Biochemist: The target is a DUF3127 domain-containing protein, with the sequence MDLVLNCKVKKVGQLQTGTSKAGNPWQKRNLLVEEIGSMYAKEVYFYVMGNLCDLQLKEGDTITAHLEIRAREYQGKYYNEVGCFKIDMPQLAQAPAPAPSPAPAQPERRDDLPF

The starting nanobody is QVQLQESGGGLVQPGGSLRLSCSASGSRLILIGMGWYRQALGKQRELVANIYSTGTTKYIDSVKGRFTISRDNAKNMVYLQMNSLKPEDTAVYFCNARFFRLFDPDDPADYWGQGTQVTVSS

The two are predicted to dock like this:
């Protein structure tokens, strides 16, 4: 499922860090946003990980967030986990939006690389 | 689907400089880090430099002080500035990027570029 949300940033959470069980460093940041373009705008809460934590988002920024949702079970209760894997920064009023860099890539999950 | 594009290799005299660039893109993947490896003729591939999404860098000793890795997170780009090049730096340089899927951070995957030749000779 591809959930795309045009939204305005309302709160930027503090950076969280850790190490996965596989020993890889990770970082995470929670975001509170408000939907744009709806008569009854809703707030949405999700997190970003990895390099997306360094986008230097601030309150009032307009973004397009690409979300995934999954159910999690903990102690017999179900919760929705909402995460963001891609953020687009629309070009505002003027300058320095990076040019889009579409890269045609085949779906590939490989962990048999040498090293 | 992940695609890595490398550029910046070439022929240079000893003491010269080159800047390697690599871009990475993936549709639903979270970038953990990017870096450069090299393989000289008849030798095993070795790490040169890595930069993680956290900003942490790592270099092999033979390039410290001469090479600088940097990144542009908005573009998923990594750069390797190579100064004071020596003949022993001659190798094919490979871009590497490590990703995971959003909900599976314990299952990372590595992707590799095609390599770019760097030749340092008089």

Structural biologist: All structures and binding effects here are computed rather than measured, and may be mistaken.

Biochemist: Numbering each chain sequentially, what does Arg98Lys in the nanobody's CDR3 do?

Structural biologist: It is predicted to be neutral, so the parent stays. Arginine hydrogen-bonds to target Asn24, whereas lysine only grazes it in a shifted pose. That bond seems dispensable here.

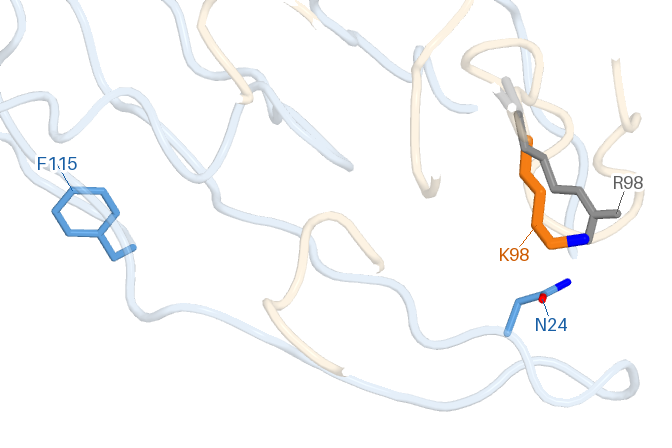
Arg98Lys near target Asn24 and Phe115, with the old side chain gray, the new one orange and target residues blue. These views use one predicted model apiece and draw its polar contacts as dashes; the discussion ignores those that don't recur across predictions.

Biochemist: And Pro105Ile, in the same loop?

Structural biologist: It outperforms the parent in silico and is carried forward. Proline hardly reaches target Ser20, but isoleucine packs against both Ser20 and Trp26. The pose adjusts, bringing binder Ile32 against target Asn24. A larger hydrophobic group meeting the tryptophan ring plausibly explains the gain.

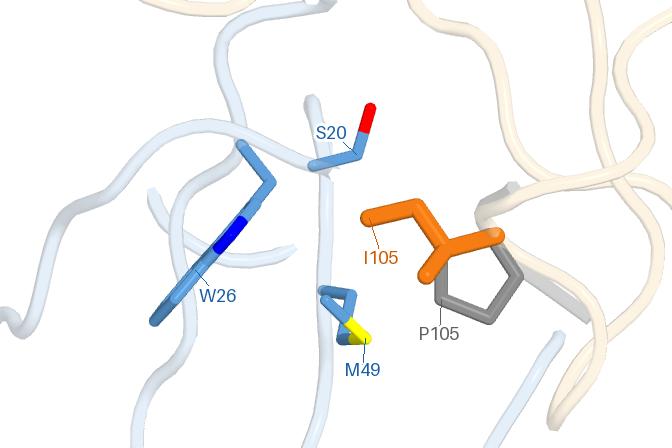
Pro105Ile with target Ser20, Trp26 and Met49.

Biochemist: What about Ile32Tyr + Arg98Lys, in CDR1 and CDR3?

Structural biologist: The calculation strongly disfavors the pair. Both original residues contact target Asn24, and the variant has no reliable docking arrangement. Tyrosine may be too bulky there, though two things change at once.

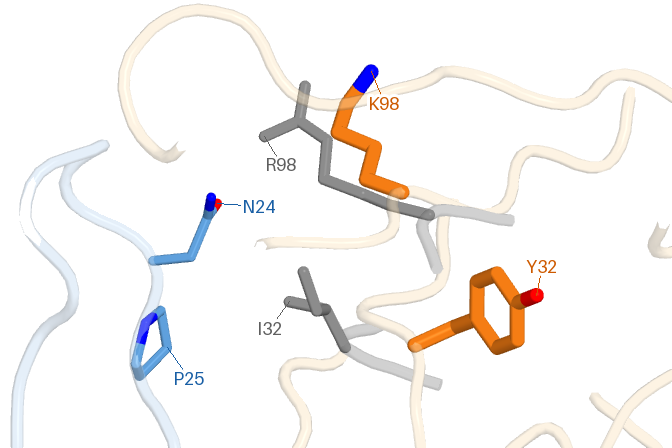
Ile32Tyr + Arg98Lys laid onto the parent's pose, beside target Asn24 and Pro25.

Biochemist: How does Arg98Lys do alone on this parent?

Structural biologist: It scores about level and is not kept. The pose moves, and the hydrogen bond to target Asn24 again fades to a glancing contact. This points to tyrosine as the problem in the previous step.

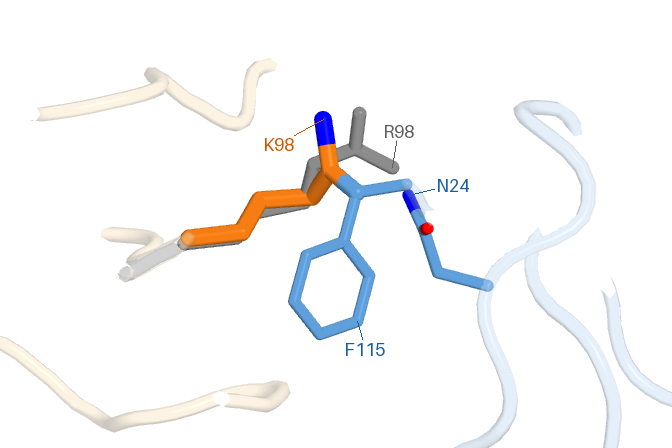
Arg98Lys near target Asn24 and Phe115, with the old binder laid onto the new pose.

Biochemist: Next is Arg28Asn + Arg98Ala, in CDR1 and CDR3.

Structural biologist: That is predicted to be highly deleterious, and the binder cannot be placed with confidence. In the parent, Arg28 forms salt bridges with target Asp2 and Glu68 and lies against Phe85. Short, uncharged asparagine cannot make salt bridges, and alanine cannot reproduce Arg98's bond to target Asn24. I suspect the lost charge pairing, but neither substitution is isolated.

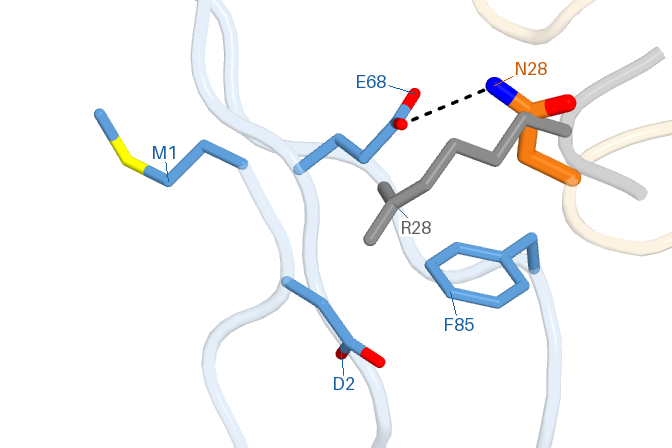
Arg28Asn with target Asp2, Glu68 and Phe85.

Biochemist: And Leu31Tyr + Tyr52His, in CDR1 and CDR2?

Structural biologist: They score far below the parent, with no trustworthy pose. Leu31 sits at the edge of target Gly50 and Asn51, while Tyr52 rests on target Pro25. Crowding at the first site or a smaller ring at the second could be responsible.

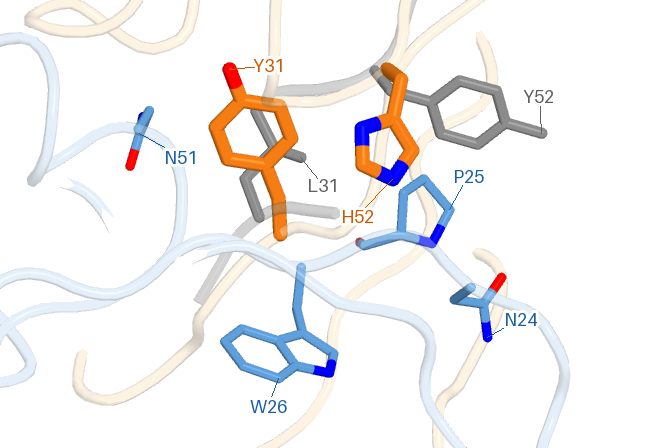
Leu31Tyr + Tyr52His laid onto the parent's pose, near target Pro25 and Asn51.

Biochemist: What of Ser53Thr + Leu102Val, in CDR2 and CDR3?

Structural biologist: The calculation favors this pair, which becomes the parent. In a shifted pose, threonine gives up serine's backbone hydrogen bond to target Gln27 but packs on Asn51 as well as Gly50. Valine keeps leucine's contacts with target Glu68 and Gly83 while losing Tyr47. Compact, branched side chains may fit more snugly, but the credit cannot be divided.

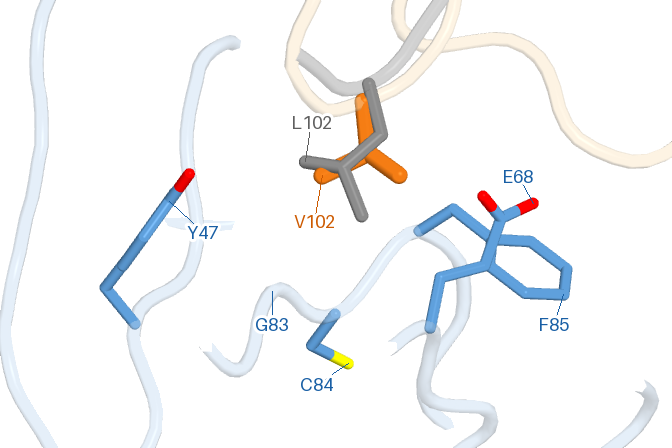
Leu102Val with target Tyr47, Glu68 and Gly83.

Biochemist: Then Thr54Ser + Phe100Trp, in those same loops?

Structural biologist: The variant underperforms badly in silico, and its placement is uncertain. Thr54 lies along target Pro25, Trp26 and Gln27, and Phe100 covers target Met49. Serine removes a methyl group while tryptophan adds bulk, and either might spoil the fit.

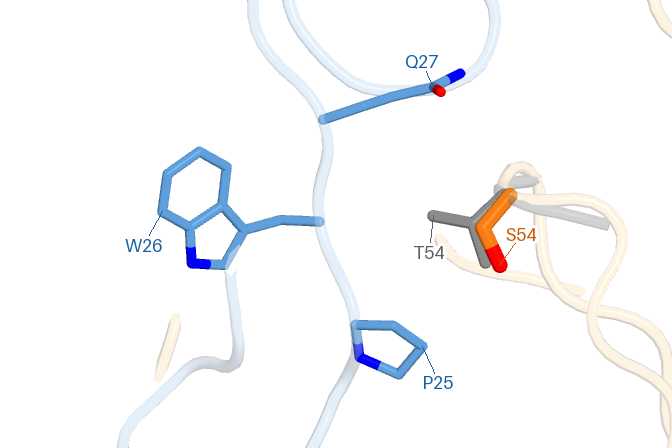
Thr54Ser laid onto the parent's pose, beside target Pro25, Trp26 and Gln27.

Biochemist: What happens with Phe103Ile in CDR3?

Structural biologist: It is predicted to be severely deleterious. Phenylalanine spreads across target Tyr47, Glu68 to Arg70, and Glu81 to Gly83. Isoleucine keeps only the Glu68 and Arg70 packing. The shifted binder gains backbone hydrogen bonds to target Arg70, Arg72 and Tyr47, but its framework Arg71 loses a salt bridge with target Asp54. This broad patch appears to need a flat ring, not just hydrophobicity.

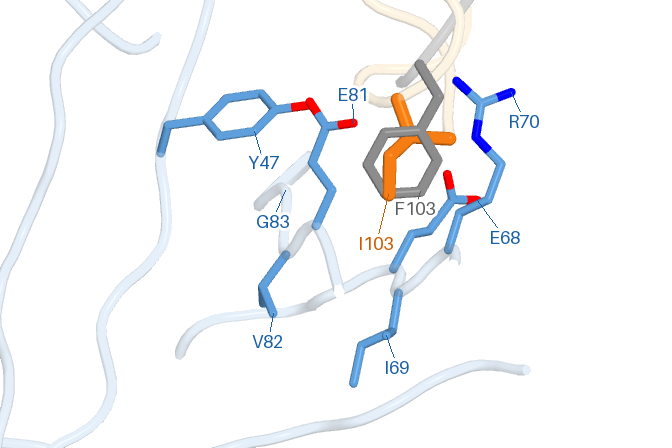
Phe103Ile with target Tyr47, Glu68 to Arg70, and Glu81 to Gly83.

Biochemist: And Thr53Ser + Arg98Lys?

Structural biologist: Together they are predicted to be neutral, so the parent stands. Serine regains the backbone bond to target Gln27 but loses packing on Asn51, and lysine leans on target Asn24 instead of hydrogen-bonding. As the pose shifts, binder Leu31 gains a backbone bond with target Asn51 and binder Ile30 leaves target Met49. These exchanges may simply cancel.

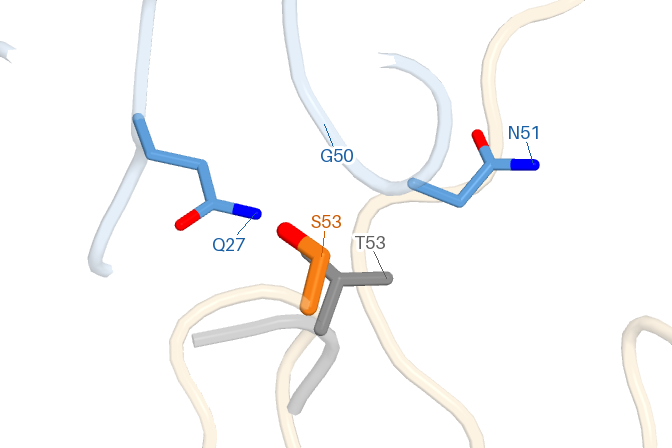
Thr53Ser with target Gln27, Gly50 and Asn51.

Biochemist: How about Leu29Asn + Tyr52His, in CDR1 and CDR2?

Structural biologist: They are heavily disfavored by the calculation. Position 29 only brushes target Phe85 either way, and histidine still meets target Pro25, adding Phe115. But the binder shifts, and its Ile32, Thr54 and Phe103 lose target Asn24, Trp26 and Tyr47, respectively. Histidine may replace tyrosine poorly, or Leu29 may help shape its loop.

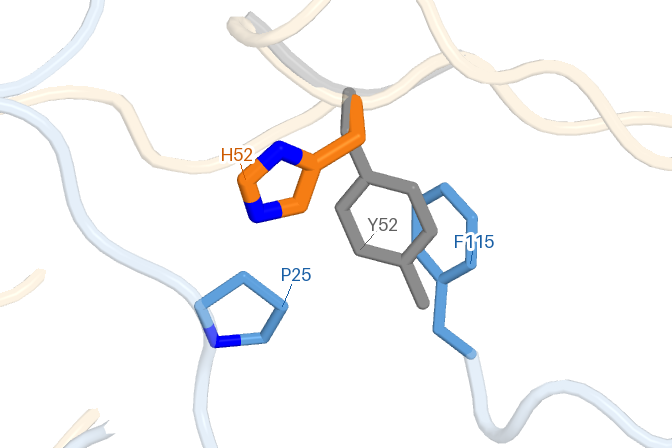
Tyr52His near target Pro25 and Phe115, with the old binder laid onto the new pose.

Biochemist: What does Ile30Thr + Tyr52Phe do in those loops?

Structural biologist: It scores far below the parent and yields no dependable pose. Ile30 packs against target Met49 and Phe85, a greasy surface that should suit the smaller, polar threonine less. Phenylalanine keeps a ring for target Pro25 but lacks tyrosine's hydroxyl. Either loss could matter.

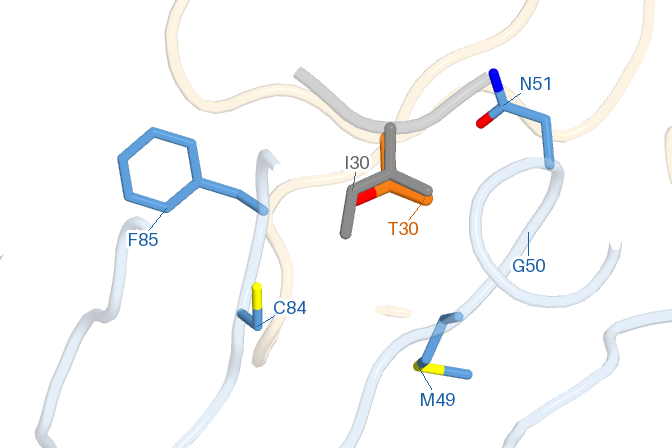
Ile30Thr with target Met49 and Phe85.

Biochemist: And Thr54Asp alone, in CDR2?

Structural biologist: It underperforms in silico. The pose shifts, and aspartate keeps target Pro25 but loses threonine's packing on Trp26 and Gln27. A carboxylate is probably a poor substitute for a methyl-bearing side chain on this uncharged stretch.

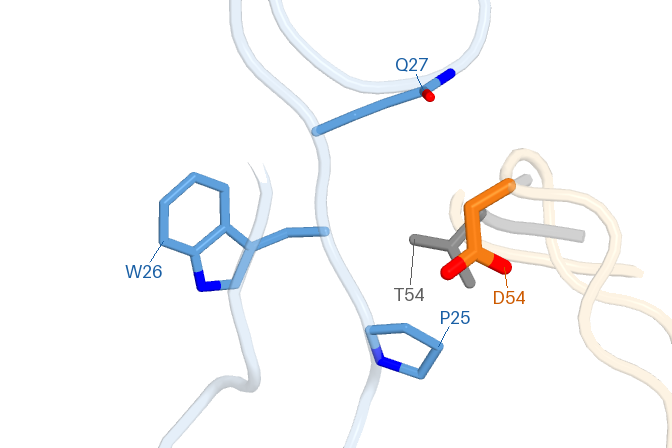
Thr54Asp with target Pro25, Trp26 and Gln27.

Biochemist: Next, Leu31Tyr + Ile32Leu, neighbors in CDR1.

Structural biologist: A large deleterious effect is predicted, with no convincing docked structure. In the parent, Leu31 packs on target Asn51 and Ile32 on target Asn24. Both variants carrying Tyr31 fare badly, suggesting limited room, although each has a second substitution.

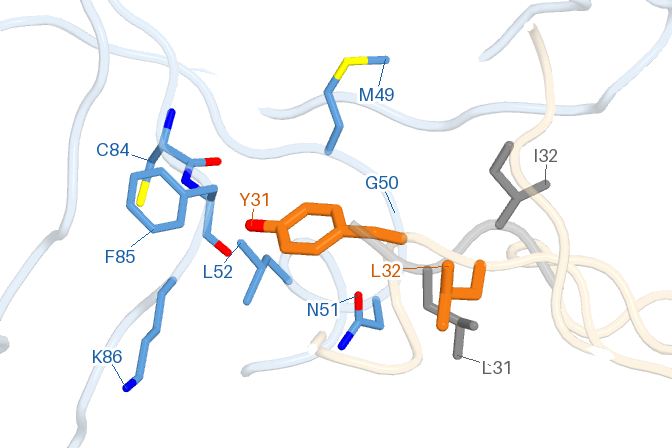
Leu31Tyr + Ile32Leu laid onto the parent's pose, near target Met49, Gly50 and Asn51.

Biochemist: What about Thr53His + Ile105Ser, in CDR2 and CDR3?

Structural biologist: The calculation disfavors them by a wide margin. Histidine retains target Gly50 and Asn51 and adds Gln27. Serine, however, loses isoleucine's hold on target Trp26 and merely skims Met49, and binder Thr54 also leaves Trp26 as the pose moves. Uncovering the tryptophan is a plausible cause, though histidine's bulk may contribute.

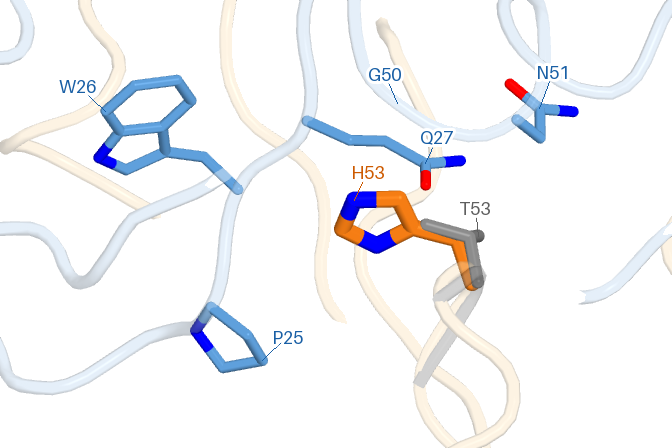
Thr53His near target Gln27, Gly50 and Asn51, with the old binder laid onto the new pose.

Biochemist: And Arg98Lys alone, on the parent with Thr53 and Val102?

Structural biologist: Here it is predicted to be beneficial, and it is kept. Lysine packs on target Asn24, while binder Tyr52 takes over hydrogen-bonding to it. Binder Leu31 gains a backbone-to-backbone bond with target Asn51, though binder Ile32 loses target Asn24 and Phe103 loses target Val82. Since the same substitution is neutral in earlier settings, its value seems to depend on how the surrounding residues settle.

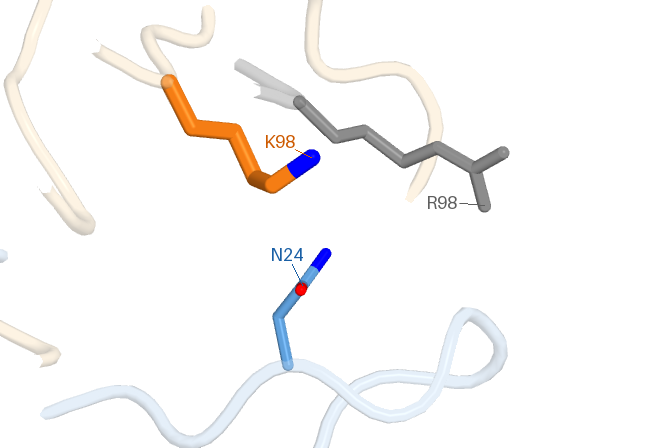
Arg98Lys with target Asn24.

Biochemist: What follows from Ile32Leu + Ala109Glu, in CDR1 and CDR3?

Structural biologist: The pair scores above the parent and replaces it. Isoleucine now touches only target Trp26, whereas leucine reaches Asn24 too. Meanwhile binder Lys98 leaves target Asn24 and binder Phe103 leaves target Tyr47. Position 109 has no lasting target contact with either side chain, so leucine's shape is the more visible explanation, but an indirect effect of glutamate remains possible.

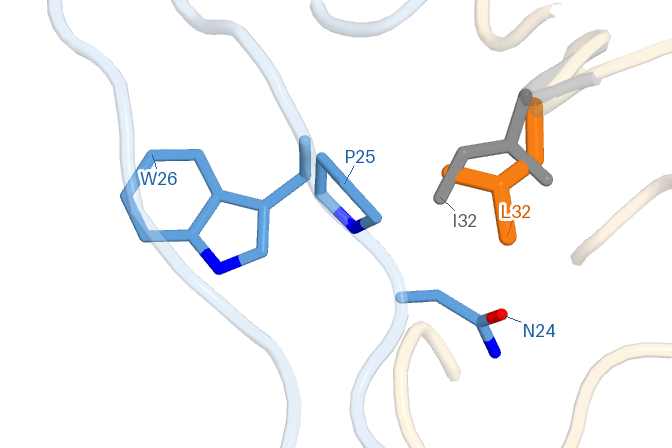
Ile32Leu with target Asn24, Pro25 and Trp26.

Biochemist: How does Tyr52Ser fare in CDR2?

Structural biologist: It falls far below the parent in silico. Serine still touches target Pro25 but loses both the packing and the hydrogen bond at Asn24. A hydroxyl alone seems insufficient without the ring that gives it reach and supplies a packing surface.

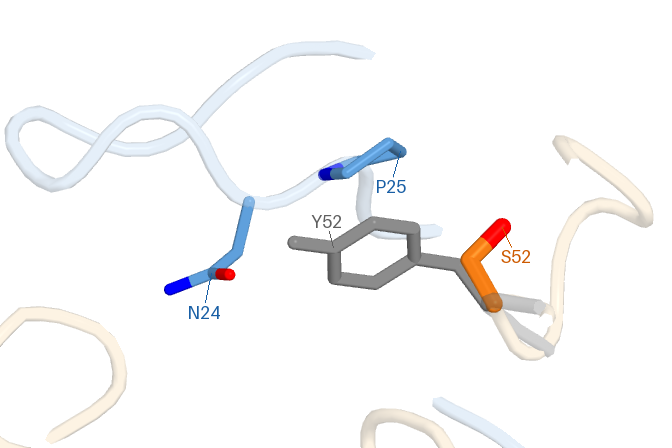
Tyr52Ser with target Asn24 and Pro25.

Biochemist: And Leu31Lys + Asp106Tyr, in CDR1 and CDR3?

Structural biologist: They are strongly disfavored by the calculation. Lysine loses leucine's packing and backbone bonds at target Asn51. Tyrosine moves onto target Trp26, abandoning aspartate's hydrogen bond to the Lys21 backbone. In the shifted pose, framework Asn73 also lets go of target Asn51 and Asp54, and binder Ile30 leaves target Met49. Separate anchors are lost, so neither substitution can take all the blame.

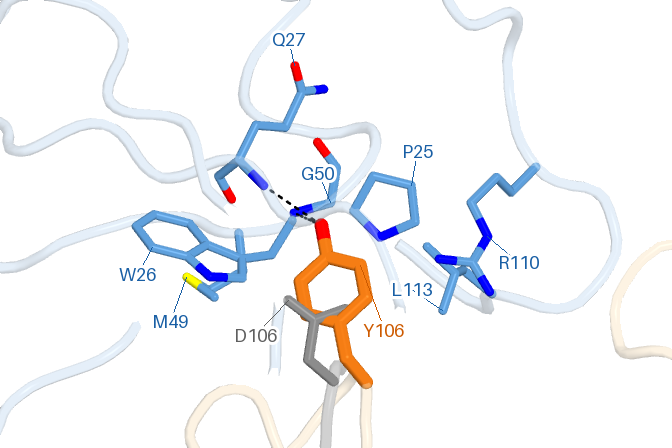
Asp106Tyr near target Trp26, with the old binder laid onto the new pose.

Biochemist: Which design is best overall?

Structural biologist: The one carrying Ile32Leu + Ser53Thr + Arg98Lys + Leu102Val + Pro105Ile + Ala109Glu. It scores far above the start, with a confidently predicted interface. Its sequence is QVQLQESGGGLVQPGGSLRLSCSASGSRLILLGMGWYRQALGKQRELVANIYTTGTTKYIDSVKGRFTISRDNAKNMVYLQMNSLKPEDTAVYFCNAKFFRVFDIDDPEDYWGQGTQVTVSS

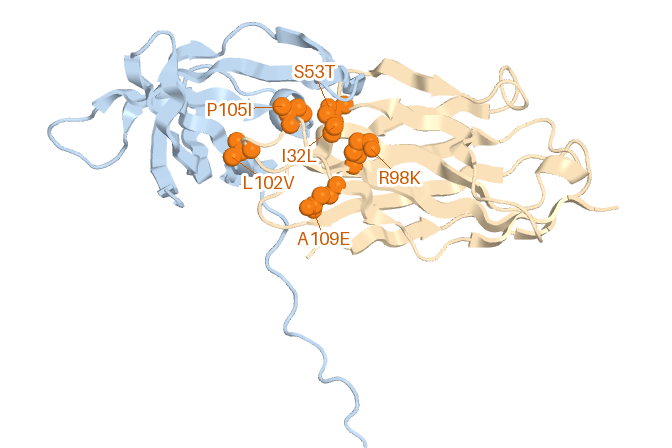
The final complex, with the target pale blue, the binder pale orange and side chains that differ from the start as orange spheres.

Biochemist: So what does this target want from a binder?

Structural biologist: The predictions favor close, mostly uncharged packing along target Asn24 to Gln27, from a tyrosine at binder position 52, threonine at 54, and aliphatic side chains such as Leu32 and Ile105 against the target's Trp26. They also favor phenylalanine at 103, spread over the target strands bearing Glu68 and Glu81, with the compact Val102 beside it.

The best model covers target Met49 with binder Ile30 and Phe100, and surrounds target Asn51 with Leu31, Thr53 and framework Asn73 and Asn76. Its polar anchors include binder Arg28, paired with target Asp2 and Glu68, and binder Asp106, bonded to the target's Lys21 backbone. Support for these is less direct, coming from contacts and paired substitutions. Position 98 takes arginine or lysine, with lysine preferred only in context.

The clearest things to avoid are isoleucine in place of the ring at 103, serine at 52 and aspartate at 54. Paired substitutions also warn against tyrosine at 31 or 32, small polar residues at 30 or 105, and removing the charge at 28 or 106.